The starting design is a 94-residue minibinder that lays the face of its β-sheet against the target, the protein component of ribonuclease P from the Bacteroidota/Chlorobiota group.

Target: MNITPITGFGVFRSVLQNGIRTTVGPVGLTVCIAPGPTDSIRIGVGIGKRFARRATARSRMRRLLRESVRMLLPVYEEVLLKIRVDAIVILWKSNLNRAADIRLQDVFPCVKAAFDVSMQRLSRHADPQNV

Starting design: QIEYNLSKEQLPVLLELLEDFLDDDDDDEEFFYSEDNDGDVEFFLVGNNDDDDDDDKTVSLFVIANDDSDILFSMEMSFKEARELIERIKEILS

In silico complex, binder last:
Amino acid sequence: MNITPITGFGVFRSVLQNGIRTTVGPVGLTVCIAPGPTDSIRIGVGIGKRFARRATARSRMRRLLRESVRMLLPVYEEVLLKIRVDAIVILWKSNLNRAADIRLQDVFPCVKAAFDVSMQRLSRHADPQNV
Amino acid sequence: QIEYNLSKEQLPVLLELLEDFLDDDDDDEEFFYSEDNDGDVEFFLVGNNDDDDDDDKTVSLFVIANDDSDILFSMEMSFKEARELIERIKEILS
């Protein structure tokens, strides 16, 4: 499964228009489903300036989010391929208490919880259609 | 336009986001993201500079209702147009 960044207006617009959003705790997760089989997933990560004013803190959070996703994709690979997920956007939507000291152990469980909820939701929608 | 779709409380958030994008000091952001203070809307800026041609660089703005994921409006701009939008927002806020 290949992981690439989200780039370009058309791809990002499609994710925003067609993606399914799930918010769990501090994590907003948007997942887009391809019309046909795919073996690559586009990943976008973000945190708004109101949650972390320093650019270095935002950059660190984005790296932690990308690392969390990279660790989770192999775990969910079979489900992601079955549902045909082709894009994921992850947003951190909470103020950082100690922005310089946030660590992967603080971020990963939150991302995993959002993935769990999102994958359960998407599995229900895909199964009832039986296409 | 922007001034008919965004409140005076939302425009400073967009202004800061546009200025941050055009400063070109973020090294690995796929997009720039912010929310207004009340969390009613999300702002996304996406650069369209995947190729090596700097003369064709544009940026896309998306304004999205946070509650139901509807795009309230979107626009694609050259960097010149983005700078003009910044000046118009500053005039509205002055």

Binder residues Phe31, Tyr33, Phe44 and Phe62 cover a largely nonpolar patch that includes target Phe9, Phe12, Leu16 and Leu91. Around it, the binder's acidic side chains pair with target lysines and arginines. All structures and outcomes here come from prediction, and none has been confirmed by experiment. Every mutation is in the binder, and each mutant is compared with the current lead, initially the starting design.

What happens with E42R and D50P?

Result: The mutant ranks worse, and the model cannot place it reliably. Binder Glu42, on the second strand, forms salt bridges with target Arg21 and Lys93, so an arginine there probably meets repulsion. The proline replaces a loop residue that only grazes the target, though it may also contribute.

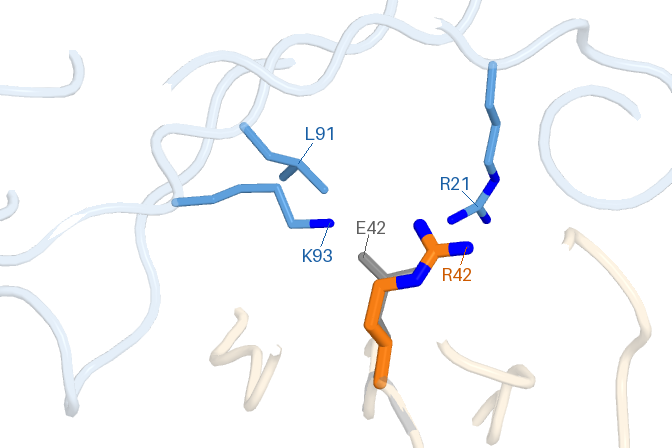
E42R near target Arg21, Leu91 and Lys93, overlaid on the earlier pose, with the old side chain gray, the new one orange and target residues blue. Dashes in these pictures mark polar contacts in a single prediction; some don't hold up in repeat predictions, and the text doesn't count them.

How do E16K and G39S fare?

Result: They give a predicted loss. Glu16, on the binder's first helix, pairs with target Lys49, while loop residue Gly39 just brushes target Arg50. No dependable pose emerges, but setting lysine against lysine is a plausible cause.

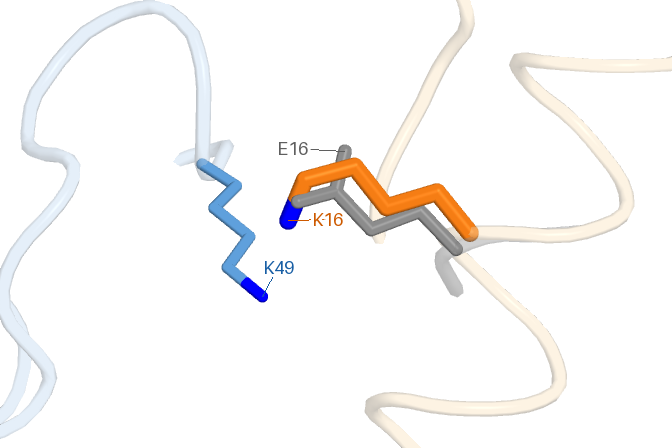
E16K beside target Lys49, overlaid on the earlier pose.

What about D20K with S60L?

Result: This pair comes out behind in the prediction, with an uncertain placement. Binder Asp20 is another helical partner of target Lys49, and Ser60, on the third strand, rests against target Phe9. Charge reversal could be responsible, as could crowding by the larger leucine.

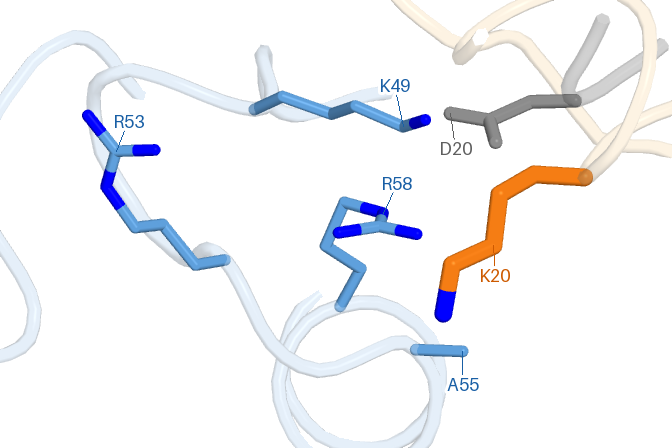
D20K with target Lys49, Arg53, Ala55 and Arg58.

What do E29D and M75E do?

Result: The mutant ranks better and becomes the current lead. Shortening the acid at binder loop position 29 moves its salt bridge from target Arg62 to Arg66. On the fourth strand, Met75 has no stable contact, and its glutamate replacement only skims target Phe9. The added negative charge may suit this basic target, but the contacts do not clearly explain the gain.

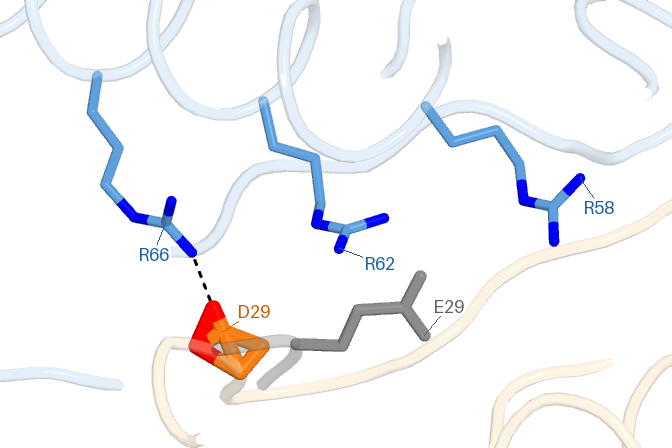
E29D with target Arg58, Arg62 and Arg66.

How does the lead respond to E16Q, D20Y and F31Y?

Result: It becomes far less likely to bind, by the model, and has no trustworthy pose. Both helical acids that pair with target Lys49 are neutralized. Binder Phe31, on the first strand, lies against target Phe12, Gly44 to Gly46, Val89 and Leu91, where tyrosine's hydroxyl might be buried without a partner. Either effect could hurt.

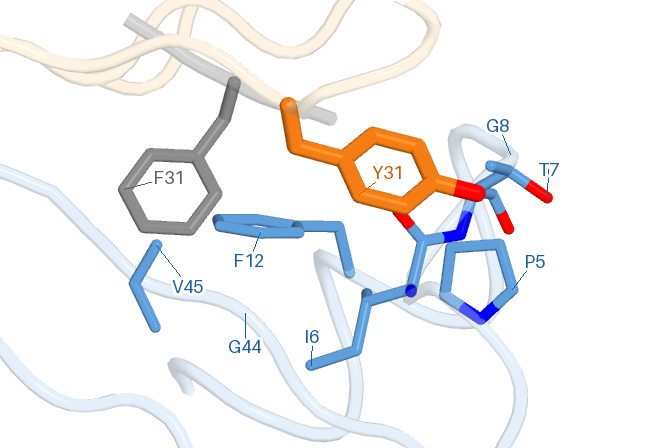
F31Y overlaid on the earlier pose, with target Pro5 to Gly8, Phe12, Gly44 and Val45.

What follows from D29F, F44N and E76R?

Result: A large predicted loss follows, with no reliable placement. The binder gives up Asp29's salt bridge to target Arg66 and the second-strand Phe44 ring that covers target Phe12, Leu16 and Leu91. Asparagine is probably a poor match for that greasy surface. Position 76, only marginally in contact with target Phe9, also turns positive.

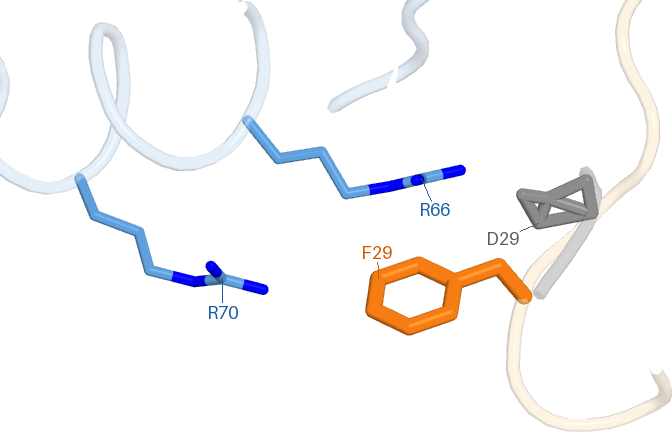
D29F near target Arg66 and Arg70, overlaid on the earlier pose.

Where do E35L, S60F and F62D leave the design?

Result: It ranks far worse, and its position on the target is unresolved. Binder Phe62, on the third strand, lies along a target helix at Phe9, Phe12, Arg13 and Leu16, and burying aspartate there would likely be costly. The mutant also removes first-strand Glu35's salt bridge with target Arg50 and puts a bulky ring at position 60, beside target Phe9.

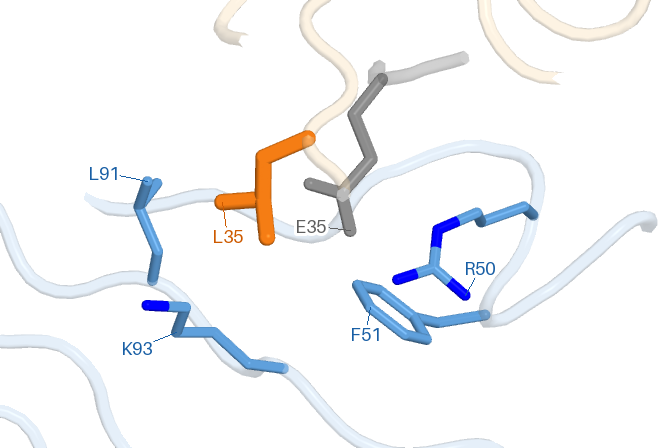
E35L with target Arg50, Phe51, Leu91 and Lys93.

What is the effect of L17D, E30S and N37D?

Result: The mutant comes out ahead in the prediction and takes over as the current lead. Helical Leu17 has no lasting contact, whereas Asp17 forms a salt bridge with target Lys49. In the loops, Ser30 gives up Glu30's pairing with target Arg66, and position 37 still only brushes target Arg50. Binder Gly47 gains a backbone hydrogen bond with target Gly8, and Val46 reaches target Thr7, although Phe44 leaves target Leu16. The new charge pair and backbone bond may outweigh the losses.

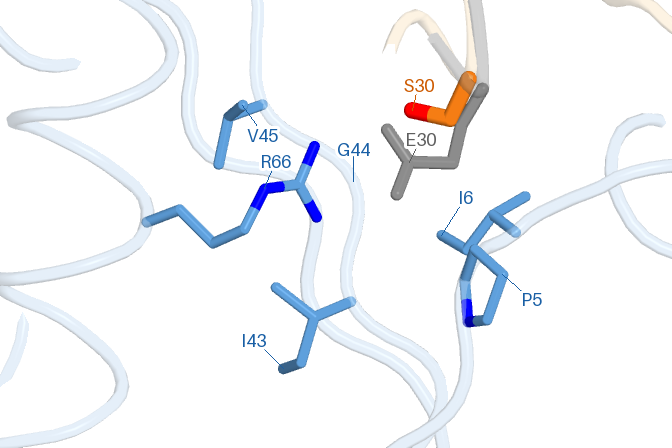
E30S with target Pro5, Ile6, Ile43 to Val45 and Arg66.

How do F31N, N49L and I71L compare?

Result: They come out far behind in the prediction. Binder Asn31 scarcely reaches the patch that phenylalanine covers, suggesting that a polar side chain serves it poorly. In the loops, position 49 loses target Thr7, and position 71 moves from target Leu16 to Arg13 and Gln17. The backbone bond to target Gly8 also disappears, so the damage may be shared.

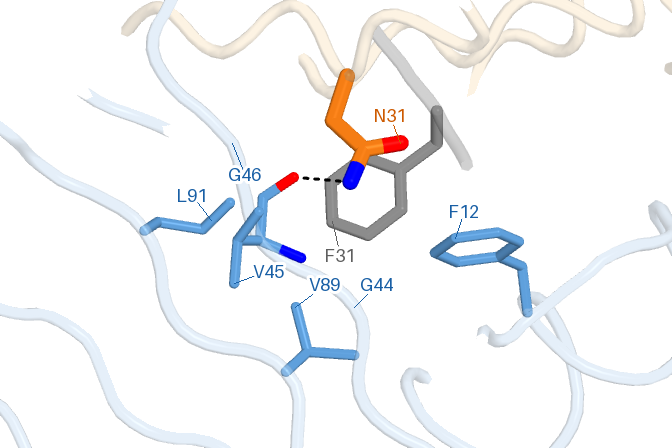
F31N with target Phe12, Gly44 to Gly46, Val89 and Leu91.

What happens with D17Y, D26M and F62P?

Result: The predicted loss is large, and the model finds no convincing pose. Tyrosine removes binder Asp17's salt bridge to target Lys49, while loop residue Asp26 has no steady partner to lose. Proline takes the Phe62 ring away from the target helix and, lacking a backbone NH, may disrupt the binder's strand.

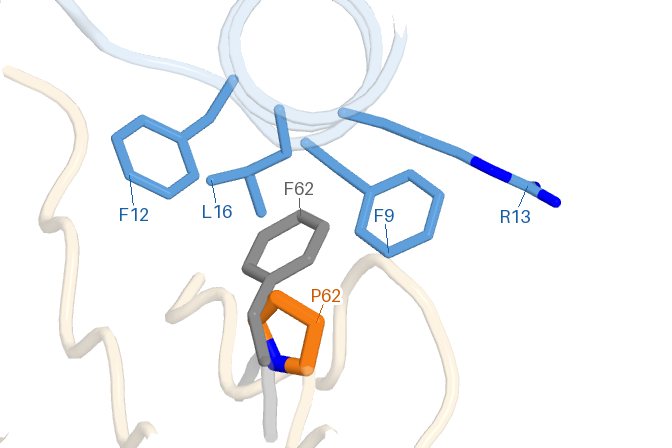
F62P overlaid on the earlier pose, with target Phe9, Phe12, Arg13 and Leu16.

And with D26R and F62L?

Result: This mutant ranks worse. Binder Leu62 keeps target Phe9, Phe12 and Arg13 but misses Leu16, which Phe44 picks up. The backbone bond to target Gly8 is lost. Leucine may fill the site less well than phenylalanine, and Arg26, though it makes no stable contact, brings positive charge toward a basic target.

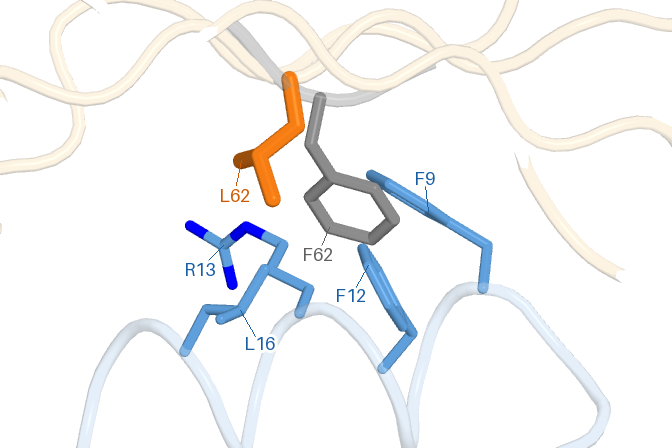
F62L with target Phe9, Phe12, Arg13 and Leu16.

What do D29K, F31D and Y33K produce?

Result: The mutant is much less likely to bind, by the model, which cannot settle on a pose. In the current lead, Asp29 pairs with target Arg62, and first-strand Tyr33 lies against target Ile47 and Leu91 while bonding to Gly48 through the backbone. Reversing that acid and placing charges at nonpolar contacts 31 and 33 could each be harmful.

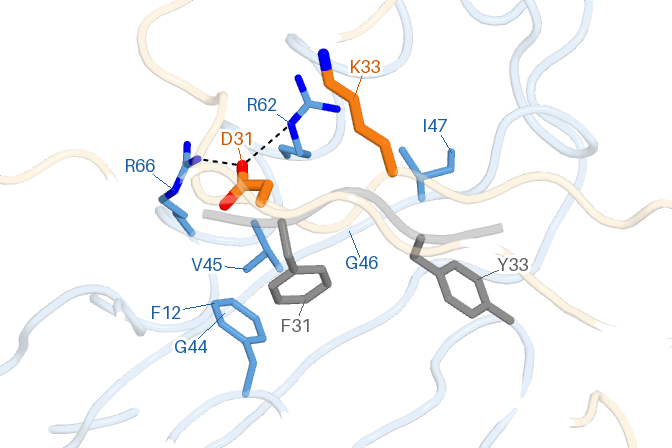
F31D and Y33K with target Phe12, Gly44 to Ile47, Arg62 and Arg66.

How about Y33N with F62Y?

Result: The pair ranks far worse and has no dependable placement. Asparagine removes the binder ring that covers target Ile47 and Leu91, while tyrosine adds a hydroxyl near the target helix carrying Phe12 and Leu16. Both make nonpolar contacts more polar, and their effects cannot be separated.

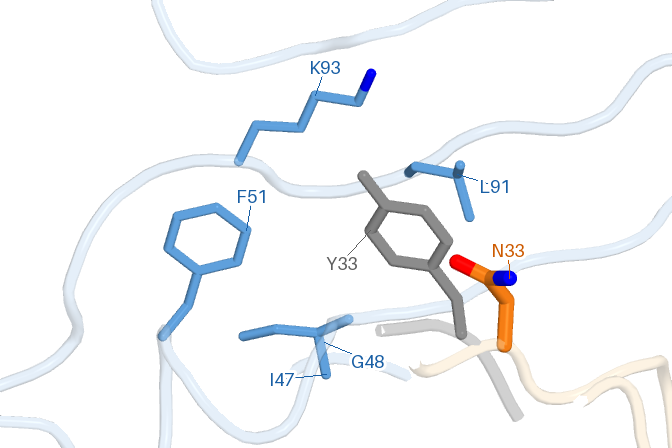
Y33N with target Ile47, Gly48, Phe51, Leu91 and Lys93.

What comes of D28E and F31L?

Result: A large predicted gain makes this mutant the current lead. Binder loop residue Asp28 meets target Arg66 through a backbone hydrogen bond, whereas the longer Glu28 lies against it and forms a salt bridge. Leu31 covers less than phenylalanine but keeps target Phe12 and Gly44. Binder Glu16 also gains a salt bridge with target Arg58, and Asp26 with Arg66. A smaller, still nonpolar residue may let the acids settle closer, though neither mutation is tested alone.

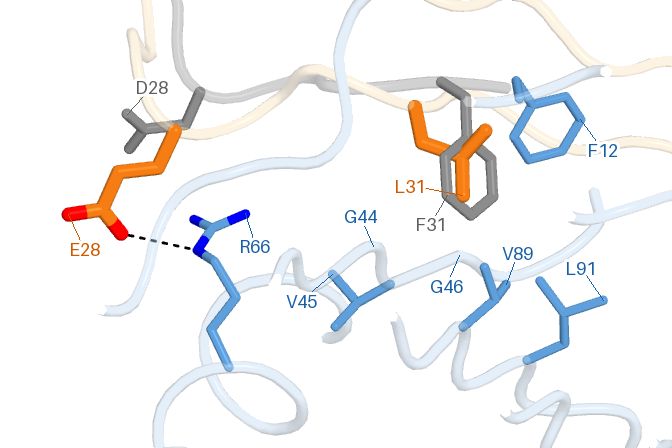
F31L and D28E with target Phe12, Gly44 to Gly46, Arg66, Val89 and Leu91.

What do D40E, G47A and S69G change?

Result: The mutant ranks about level, and the current lead stays. Binder loop position 40 has no steady contact with either acid. Ala47, on the second strand, keeps the bond to target Gly8, which uses only backbone atoms. Loop residue Gly69 loses serine's hydrogen bond to target Arg21 at no evident cost.

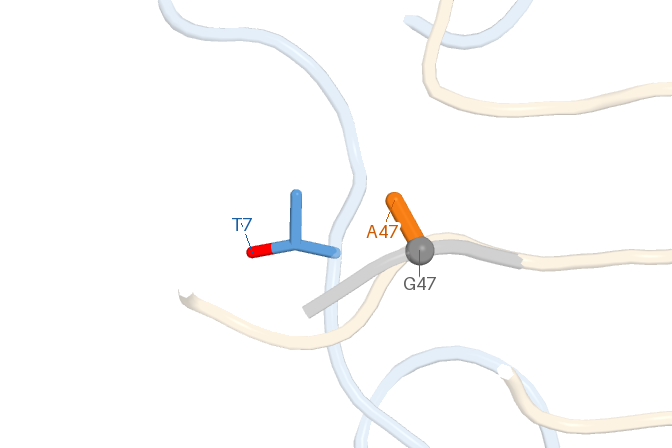
G47A beside target Thr7.

How do L31P and V46G fare?

Result: They fall far behind in the prediction, and the binder shifts on the target. Pro31 touches target Phe9 and Phe12 instead of Phe12 and Gly44. Gly46, on the second strand, loses valine's packing against target Thr7 and Phe12. New contacts form, but salt bridges to target Arg58 and Arg62 break. Both proline and glycine tend to destabilize strands, which may explain the movement.

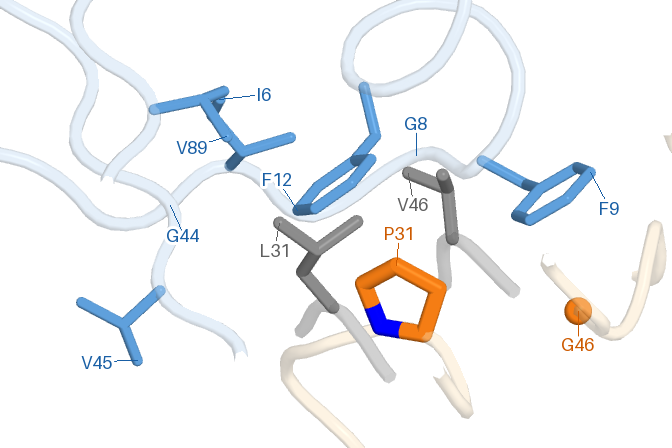
L31P and V46G with target Ile6, Gly8, Phe9, Phe12, Gly44, Val45 and Val89.

What about G47A and S69G on their own?

Result: The prediction is essentially unchanged. Again the binder keeps its backbone bond to target Gly8 and loses the hydrogen bond to target Arg21. Since the outcome is similar with or without D40E, that mutation appears neutral.

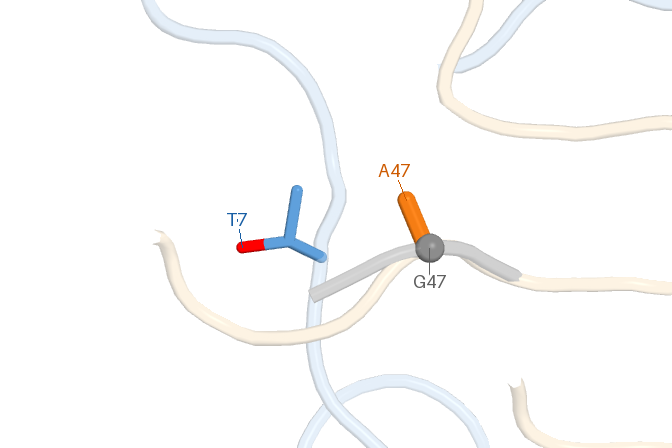
G47A next to target Thr7.

What is the effect of D20E and D38N?

Result: There is no clear predicted gain or loss, so neither is kept. Binder Glu20 retains aspartate's salt bridge with target Arg58 and also reaches Arg62 and Ala55. Loop position 38 loses its faint contact with target Arg50, and binder Glu35 stops packing against that arginine. These changes may offset each other.

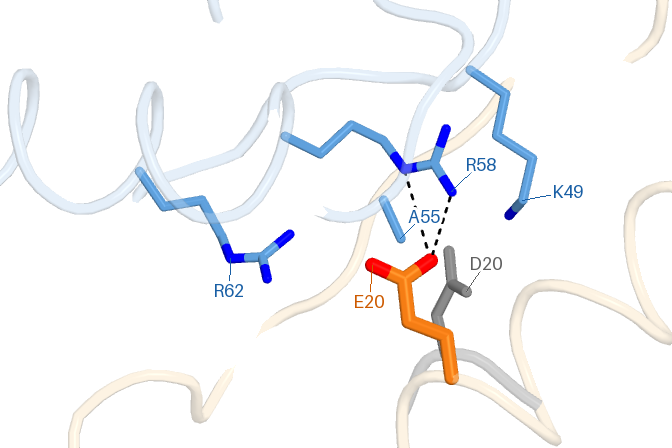
D20E with target Lys49, Ala55, Arg58 and Arg62.

The best design overall carries L17D, D28E, E29D, E30S, F31L, N37D and M75E. It ranks far better than the start, and its interface is predicted with confidence.

Final design: QIEYNLSKEQLPVLLEDLEDFLDDDDDEDSLFYSEDDDGDVEFFLVGNNDDDDDDDKTVSLFVIANDDSDILFSEEMSFKEARELIERIKEILS

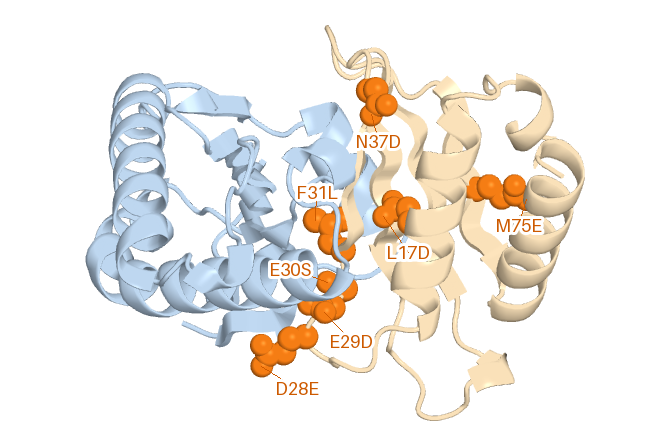
The final complex, with the target pale blue, the binder pale orange and side chains that differ from the start as orange spheres.

For this target, the predictions favor a nonpolar sheet face bordered by acids. Because mutations come in groups, the preferences at single positions are inferences. The binder's core contacts are Leu31, Phe44 and Val46 over target Phe12, Tyr33 over target Ile47 and Leu91, and Phe62 with Ile64 along the helix bearing target Leu16. Positions 33, 44 and 62 appear to want their original rings, position 31 a nonpolar residue such as leucine, and position 60 a small side chain.

At the rim, the predictions favor acids at binder positions 16 and 20 for target Arg58, at 24, 26, 28 and 29 for Arg62 and Arg66, at 35 for Arg50, and at 42 for Lys93. Position 47 bonds to target Gly8 through its backbone and accepts glycine or alanine, while Ser69's hydrogen bond seems dispensable. The changes to avoid are those that recur in predicted losses: positive charges in place of these acids, polar or charged substitutions in the nonpolar core, and proline in the contacting strands.